# A helical minibinder against a DUF5655 protein

The target is a DUF5655 domain-containing protein from Alphaproteobacteria. Its site is a largely hydrophobic patch on neighbouring helices, bordered by charged and polar side chains.

Target sequence: MSDGAYMIRDDNTLVEMRSSPFESEELLQRLLATHPSLIAGDAVDPTRPRRWLLIAREQAVPGEEGGSGRWSLDHLFVDQDGVPTLVEVKRASDTRGRREVVAQMLDYAANGVVYWPIDAIKQQFERTCASSERDADEALREHLGRPDADLNEFWRNVEVNLRAGRIRMVFIADVIYPELKRIVEFLNEQMSPAEVIALEIKHYTGQGLRTLVPRLIGRTAEAERRKSTRSSSTTDSPRPELNPEEWFARLTEQRGVGETAVARAIYDWWVARGGKYEITTAQKPSMIVKLEHERGHCWPSIMRTNGRVTTALCYVMRSAPFDAVEARREVLEKLQRTFGQRYGERAVDGEPYVPLALLQEPADLEKLFAIWQSMIDRIRAGA

Starting binder, 63 residues: MSYEEEFEEFIEELLKNIDNMTNSEVIEQILEFMDKSDKPIDEQLIEIFDRLSKAGFHLFFKN

A model of the two together, with the target as the first chain:
Amino acid sequence: MSDGAYMIRDDNTLVEMRSSPFESEELLQRLLATHPSLIAGDAVDPTRPRRWLLIAREQAVPGEEGGSGRWSLDHLFVDQDGVPTLVEVKRASDTRGRREVVAQMLDYAANGVVYWPIDAIKQQFERTCASSERDADEALREHLGRPDADLNEFWRNVEVNLRAGRIRMVFIADVIYPELKRIVEFLNEQMSPAEVIALEIKHYTGQGLRTLVPRLIGRTAEAERRKSTRSSSTTDSPRPELNPEEWFARLTEQRGVGETAVARAIYDWWVARGGKYEITTAQKPSMIVKLEHERGHCWPSIMRTNGRVTTALCYVMRSAPFDAVEARREVLEKLQRTFGQRYGERAVDGEPYVPLALLQEPADLEKLFAIWQSMIDRIRAGA
Amino acid sequence: MSYEEEFEEFIEELLKNIDNMTNSEVIEQILEFMDKSDKPIDEQLIEIFDRLSKAGFHLFFKN
Repeated sequence: MSDGAYMIRDDNTLVEMRSSPFESEELLQRLLATHPSLIAGDAVDPTRPRRWLLIAREQAVPGEEGGSGRWSLDHLFVDQDGVPTLVEVKRASDTRGRREVVAQMLDYAANGVVYWPIDAIKQQFERTCASSERDADEALREHLGRPDADLNEFWRNVEVNLRAGRIRMVFIADVIYPELKRIVEFLNEQMSPAEVIALEIKHYTGQGLRTLVPRLIGRTAEAERRKSTRSSSTTDSPRPELNPEEWFARLTEQRGVGETAVARAIYDWWVARGGKYEITTAQKPSMIVKLEHERGHCWPSIMRTNGRVTTALCYVMRSAPFDAVEARREVLEKLQRTFGQRYGERAVDGEPYVPLALLQEPADLEKLFAIWQSMIDRIRAGA
Repeated sequence: MSYEEEFEEFIEELLKNIDNMTNSEVIEQILEFMDKSDKPIDEQLIEIFDRLSKAGFHLFFKN
């Protein structure tokens, strides 16, 4: 097995990277929580790459209905179809590590189909989001890639998957030995629809640089076919829609007439440019504008009753040229300069917002419209 | 005693008691048995679960 890698610097010199043990399980666990793409969702499902929503770190796994946890799970994720994904991280530092991983795999295979109370999972997700100063409903909608997603249906799908045993266990280690690969393959032949995956994350170091390379190790083609027939329930349930006046009334109750006047101007501005508004049916309904064009559609902006209006770069990236990060960064930088906002680096893939309170002067609102008009023009040109 | 003799005794004793055991107890007994031998853990495990399946015991979730 290859034990080396190379990185190329900007001046085309090579840095030789050597395989080395990952020194801290805690660091890897933290990186998985903050950067779930390390779990190689495209390797797990090449036709529909998996996205991972972090529910909890150190999640207790119940031993029986309503009982105390049987053991503690390093991470609980849910994918975009509501399939719970249990992650365990082990350093394979010695032969005892292999024994412990096998014991955990057997316990999962025999006992891992559990009935968690869905409300407990939702509450834990909300706590996780709060600790990161992140709104749970917004995070979930971004995970689903649709600002109009039915969040209640998503949680119902999670519960259905749990009850049906449609769950995934991912064992992550820096080294996966051939014996473990065979055990994973065997277990997957014995289980349905539940699955076990072994993921190797190799750690390389060189000249002060460190890199992590994920590699999926264990699944059989037969087991993969058998497990891929899981049901994905998408009901476009009829939602009681607020009309725009009802939405503006709620904004007025929370933010006052001044901010509502700004929101009405924004609404009219988008409608004049072909935007079509929908209002979400969640507990905190949002005004979502859809922009259709020759090459598709996107959702460039969202208004919320907490007095915020977004430029939704995560939903604009559907439309060229904003599928390129540099195009989105230009918009983000304009927002920062124009409104004195400071956005984190992740905002190029998120929903940077401007408080409506900062837009009450017509000249300031016109600056936002200029940014959005440039965005519309580029989307319609495809450039 | 030969491995094959120890294996058959283990399987017989396990199956005798298995209806009164939790899954965790069954797994613990299997792990303890495998620790007594130098045989590869994957080979032992697959054979043990094959014998349990032939006797009609299925510890793993399956549709």

The binder's second helix lies against target Arg99, Leu106 and Ala110, its third helix meets target Ile183 and Phe186, and its tail reaches target Ser192. All structures and binding outcomes here come from a model, and none from measurement. Each variant is compared with its parent, the best design up to that point.

## The helices over Leu106

Leucine in place of Pro40, in the loop before the binder's third helix, is predicted to diminish binding greatly. Neither residue keeps a lasting contact with the target, so contacts do not explain the loss. The binder shifts position, and proline's restricted backbone may help set the angle of the helix that follows.

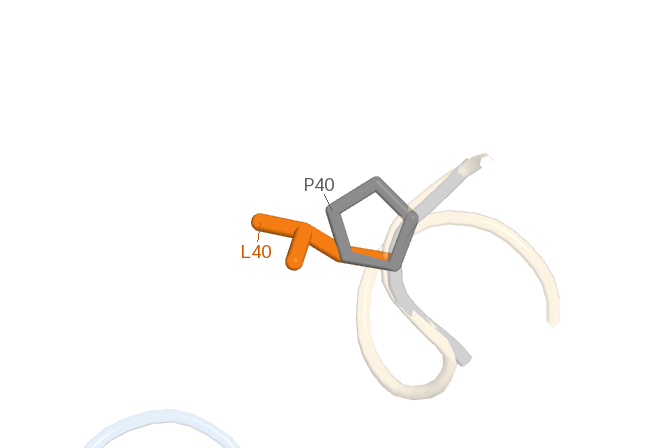
Leucine (orange) in place of Pro40 (gray), with the parent laid onto the new pose and no target residue (blue in other close-ups) near enough to draw. In every panel, a dashed line is a polar contact in that particular model; only those that persist from model to model count as bonds in the text.

With tyrosine in place of Leu31, on the second helix, predicted affinity falls. Leucine rests against target Arg99 and Ala103, whereas tyrosine keeps only Ala103. The binder moves, and its Asp35 loses a salt bridge to target Arg99 while its Glu28 gains one to target Arg70. The ring may fit poorly beside the arginine's aliphatic stem at position 99.

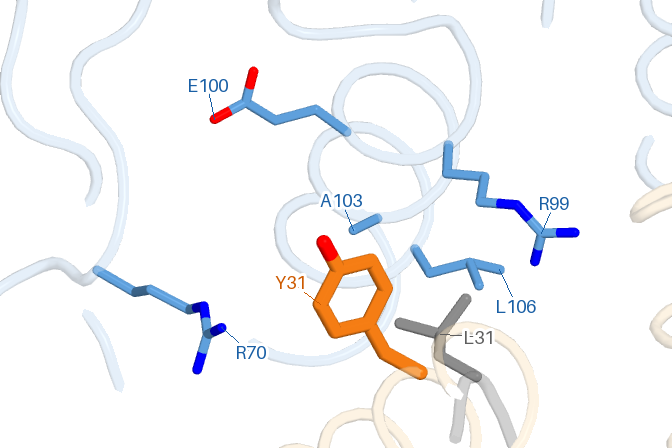
Tyrosine in place of Leu31, with target Arg70, Arg99, Ala103 and Leu106.

Phenylalanine in place of Leu45, on the third helix, scores below the parent. Leucine touches target Leu106, and the ring also reaches Val102, Ile183, Phe186 and Leu187. Because the binder is displaced, these added contacts may reflect crowding more than a good fit.

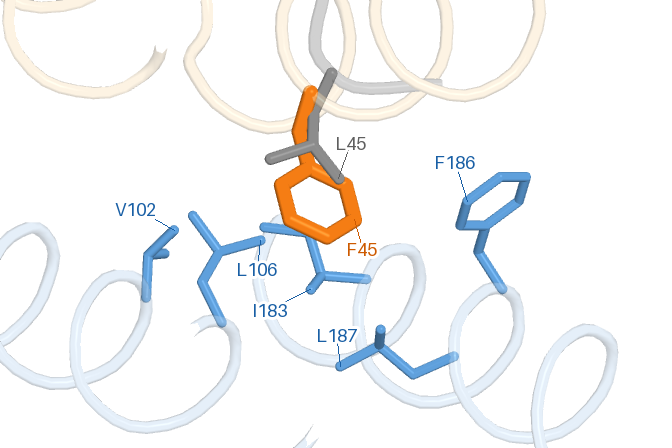
Phenylalanine in place of Leu45, among target Val102, Leu106, Ile183, Phe186 and Leu187.

A turn further along, histidine in place of Phe49 makes the design far less likely to bind, by the model. The phenyl ring lies against target Leu106 and Phe186, while the variant cannot be placed reliably. A bulky polar ring is plausibly costly to bury there.

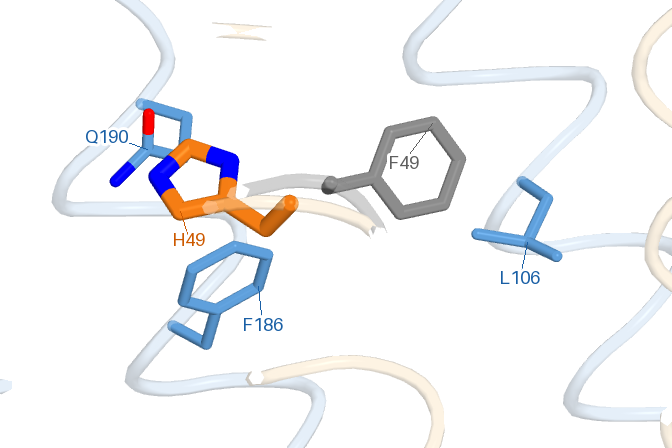
Histidine in place of Phe49, laid onto the parent's pose beside target Leu106, Phe186 and Gln190.

Threonine in place of Phe49, together with glycine in place of Ala55, is predicted to boost binding. Threonine keeps target Phe186 and gives up Leu106, and position 55 has no stable contact before or after. As the binder resettles, its Glu28 pairs with target Arg99 and its Ile41 moves from target Val102 to Ile183. A small side chain at 49 may allow a seating that neither ring does, though the two mutations cannot be credited separately. Both are carried forward.

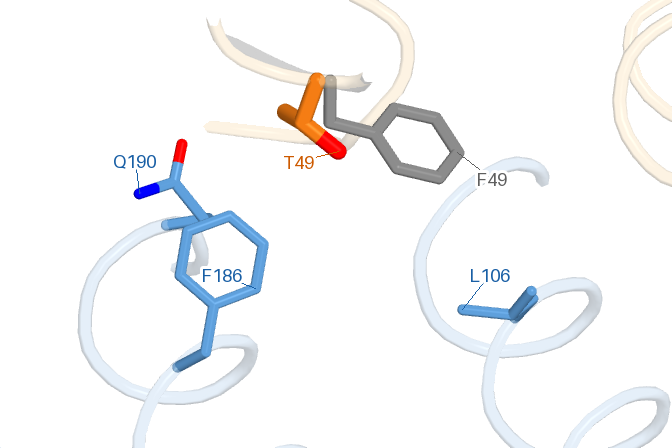
Threonine in place of Phe49, with target Leu106, Phe186 and Gln190.

Asparagine in place of Ser24, on the second helix, combined with phenylalanine in place of Leu45, scores far below the new parent. Serine hydrogen-bonds to target Asp107 and Asn111, but asparagine only to Asn111. The ring adds target Phe186 and Leu187 to leucine's contacts, the binder shifts, and its tail loses backbone hydrogen bonds to target Ala109 and Ser192. Crowding at 45 is again plausible, although either mutation may contribute.

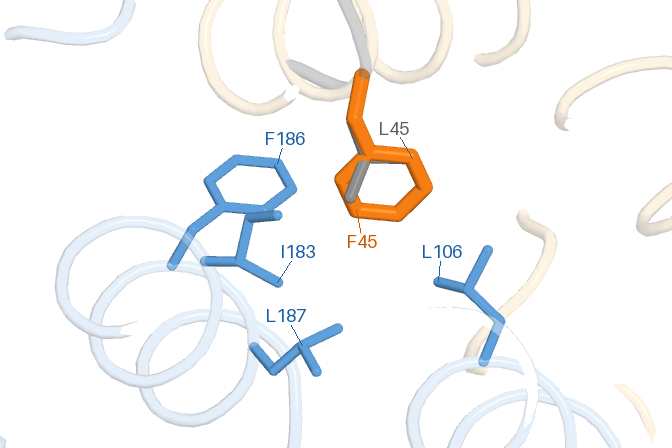
Phenylalanine in place of Leu45, with the parent laid onto the new pose near target Leu106, Ile183, Phe186 and Leu187.

## The tail and the edges of the patch

Phenylalanine in place of Leu59, in the binder's tail, is predicted to bind worse. Both side chains lean on target Ala110, while binder Ile41 slips from target Ile183 back to Val102. The larger residue finds no new partner, and the contacts offer little further explanation.

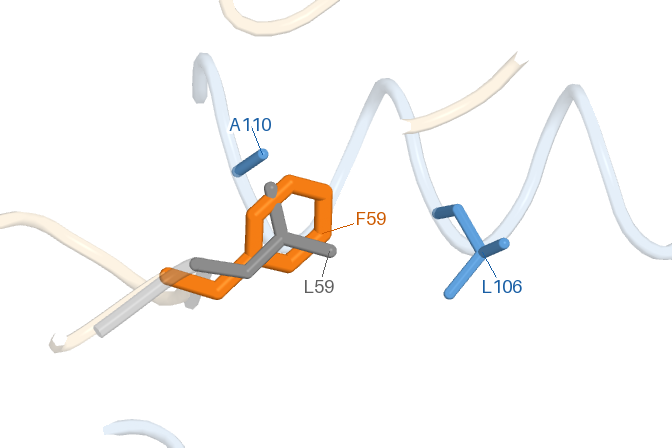
Phenylalanine in place of Leu59, beside target Leu106 and Ala110.

At the start of the third helix, phenylalanine in place of Ile41 and glutamate in place of Asp42 together lower predicted affinity. Position 41 leaves target Ile183 for Arg99 and Val102. Glutamate retains aspartate's contacts with target Glu179, Arg182 and Ile183, and makes a salt bridge to Arg182. That pairing apparently fails to offset the cost of the larger side chains.

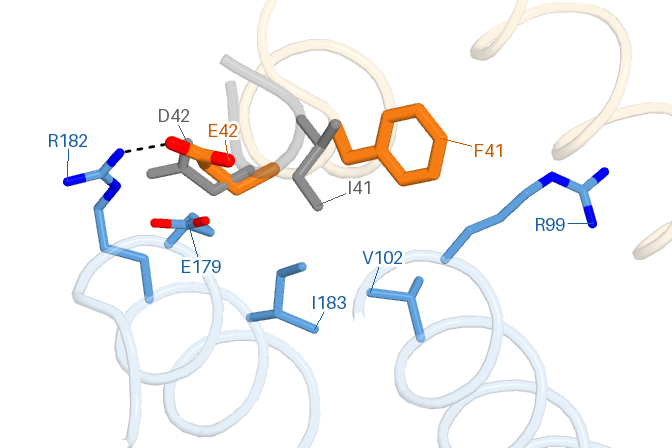
Phenylalanine in place of Ile41 and glutamate in place of Asp42, with target Arg99, Val102, Glu179, Arg182 and Ile183.

Another variant has glutamine in place of Asp42, histidine in place of Phe60 and lysine in place of Phe61. Predicted affinity falls steeply, and no dependable bound structure emerges. In the parent, Asp42 sits by target Arg182, Phe61 bonds to the target backbone at Ala109, and Phe60 nestles among target Leu106, Ala109, Ala110, Leu187 and Gln190. A polar ring in that mostly nonpolar pocket is a likely cause, but it is not tested alone.

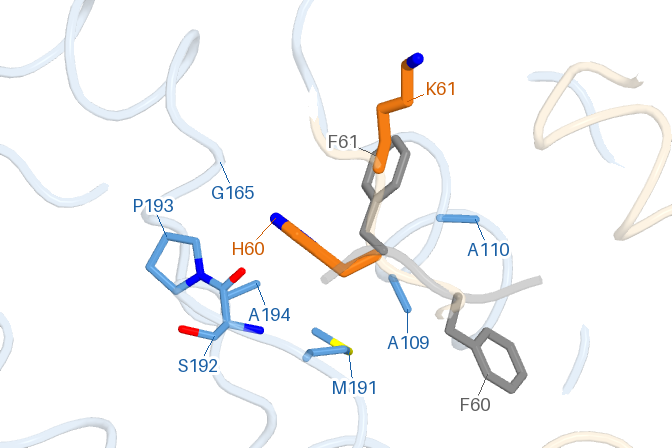
Histidine in place of Phe60 and lysine in place of Phe61, with target Ala109, Ala110, Ser192 and Pro193.

With glutamate in place of Leu31 and valine in place of the terminal Asn63, the design is less likely to bind, by the model. Valine preserves the backbone hydrogen bond to target Ser192 and adds contact with Pro193. Glutamate, like tyrosine earlier, keeps target Ala103 but loses Arg99, and binder Glu28 loses its salt bridge to that arginine. Both variants suggest that leucine suits this spot, though valine's share is unknown.

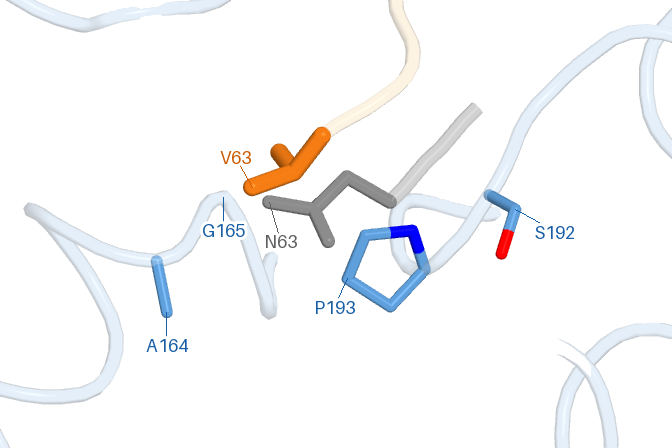
Valine in place of Asn63, with the parent laid onto the new pose near target Ala164, Gly165, Ser192 and Pro193.

Proline in place of Phe61 scores above the parent. Having no amide hydrogen, proline cannot donate a backbone hydrogen bond, and the one to target Ala109 disappears. It only grazes target Ala109, Ala110 and Gln190, so contacts do not account for the gain. Its ring may stiffen the tail beside binder Phe60. The mutation is kept.

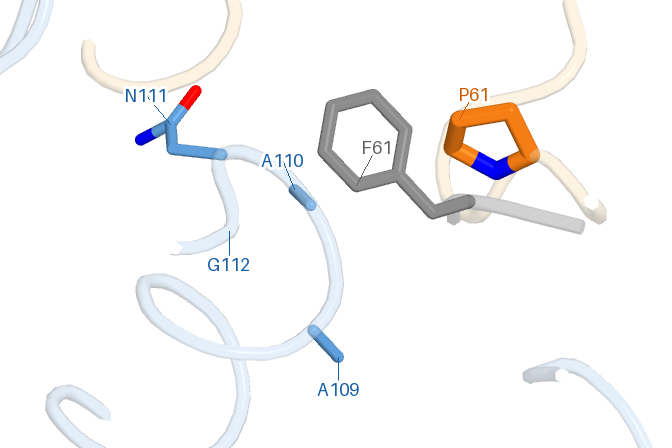
Proline in place of Phe61, beside target Ala109, Ala110, Asn111 and Gly112.

## The polar surroundings

Along the third helix, a variant carries serine in place of Asp42, tyrosine in place of Asp50 and glutamate in place of Lys54. Predicted affinity rises. Serine trades this parent's salt bridge with target Arg182 for hydrogen bonds to Glu179 and Gln283, and removes a negative charge from beside Glu179.

Positions 50 and 54 have no persistent partners in the parent. Now Tyr50 lies against target Phe186 and Arg304 and hydrogen-bonds to Ser286 and the backbone of Lys284. Glu54 forms a salt bridge with target Arg308, touches Tyr353 and bonds backbone to backbone with Glu351. Elsewhere, binder Ile18 and Asp19 engage target Arg346. The wider footprint probably underlies the gain, though no mutation is isolated. All three pass into the parent.

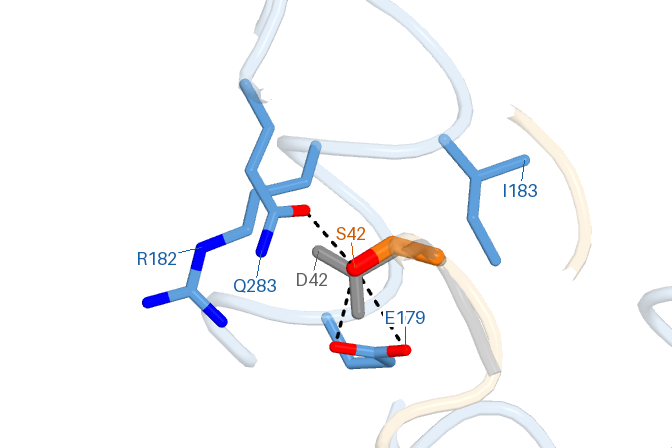
Serine in place of Asp42, with the earlier parent laid onto the new pose near target Glu179, Arg182, Ile183 and Gln283.

Lysine in place of Asn23, on the second helix, leaves predicted binding essentially unchanged. Lysine still touches target Ala110 and bonds to its backbone, but loses the hydrogen bond to Asn111. Binder Ser24 gains bonds to target Asp107 and Asn111, perhaps in compensation. The parent keeps asparagine.

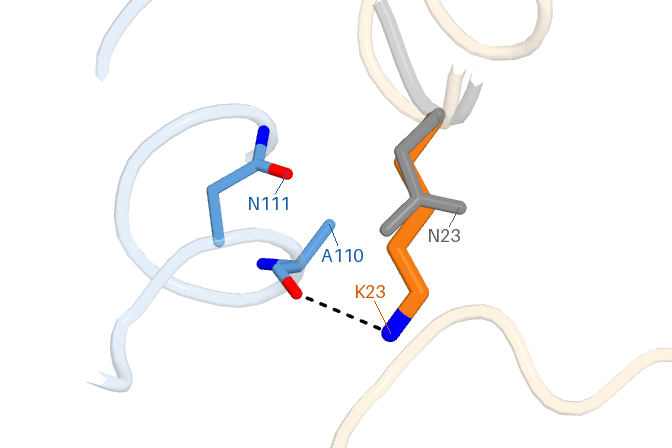
Lysine in place of Asn23, beside target Ala110 and Asn111.

Tyrosine in place of Thr22, in the loop before the second helix, with glutamine in place of Arg51 on the third, is predicted to diminish binding. Threonine has no regular partner, and tyrosine merely brushes target Glu65. Glutamine removes a positive charge near target Arg308, but also the contact with it. The binder shifts, and its Ile18 and Asp19 leave target Arg346, which may outweigh any relief of repulsion.

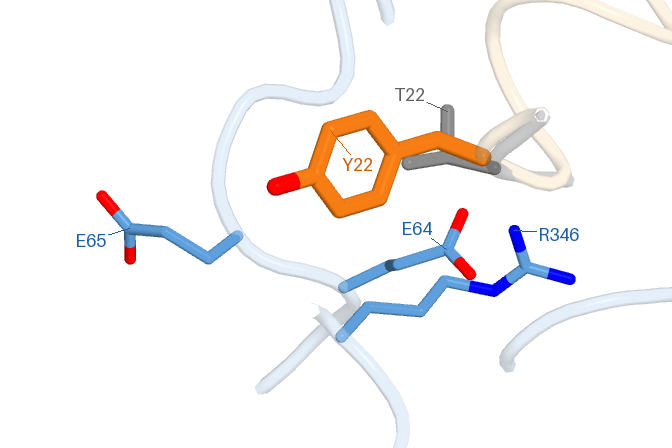
Tyrosine in place of Thr22, with the parent laid onto the new pose near target Glu64, Glu65 and Arg346.

## The interface as a whole

The best design carries Ser42, Thr49, Tyr50, Glu54, Gly55 and Pro61. It is predicted to bind far better than the starting binder, and its interface is modelled with confidence.

Final sequence: MSYEEEFEEFIEELLKNIDNMTNSEVIEQILEFMDKSDKPISEQLIEITYRLSEGGFHLFPKN

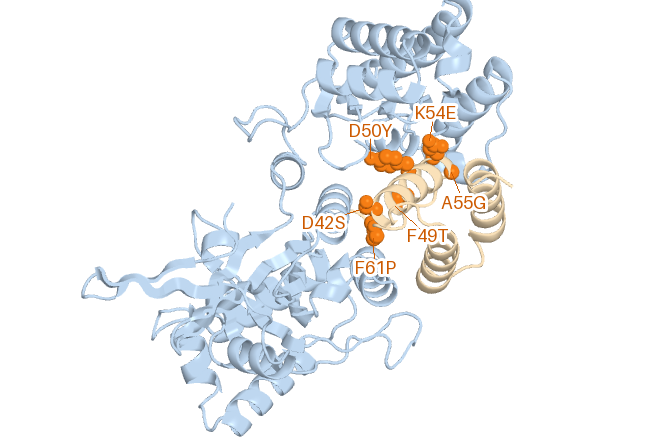
The final complex, with the target pale blue, the binder pale orange and side chains that differ from the start as orange spheres.

Over the target's hydrophobic patch, the predictions favor aliphatic side chains at binder positions 31, 41 and 45, with phenylalanine at 60 filling the pocket by target Ala109 and Leu187, and proline next to it. Small residues at 49 and 55 are favored as a pair.

Around this core, the favored design matches the target's polar groups. Binder Asp19, Glu28, Asp35 and Glu54 pair with target arginines, Ser42 bonds to target Glu179, and Tyr50 spans from target Phe186 to Ser286. The predictions argue against aromatic rings at binder positions 31, 45 and 59, histidine at 49, leucine in place of Pro40 and, less certainly, polar replacements for Leu31 and Phe60.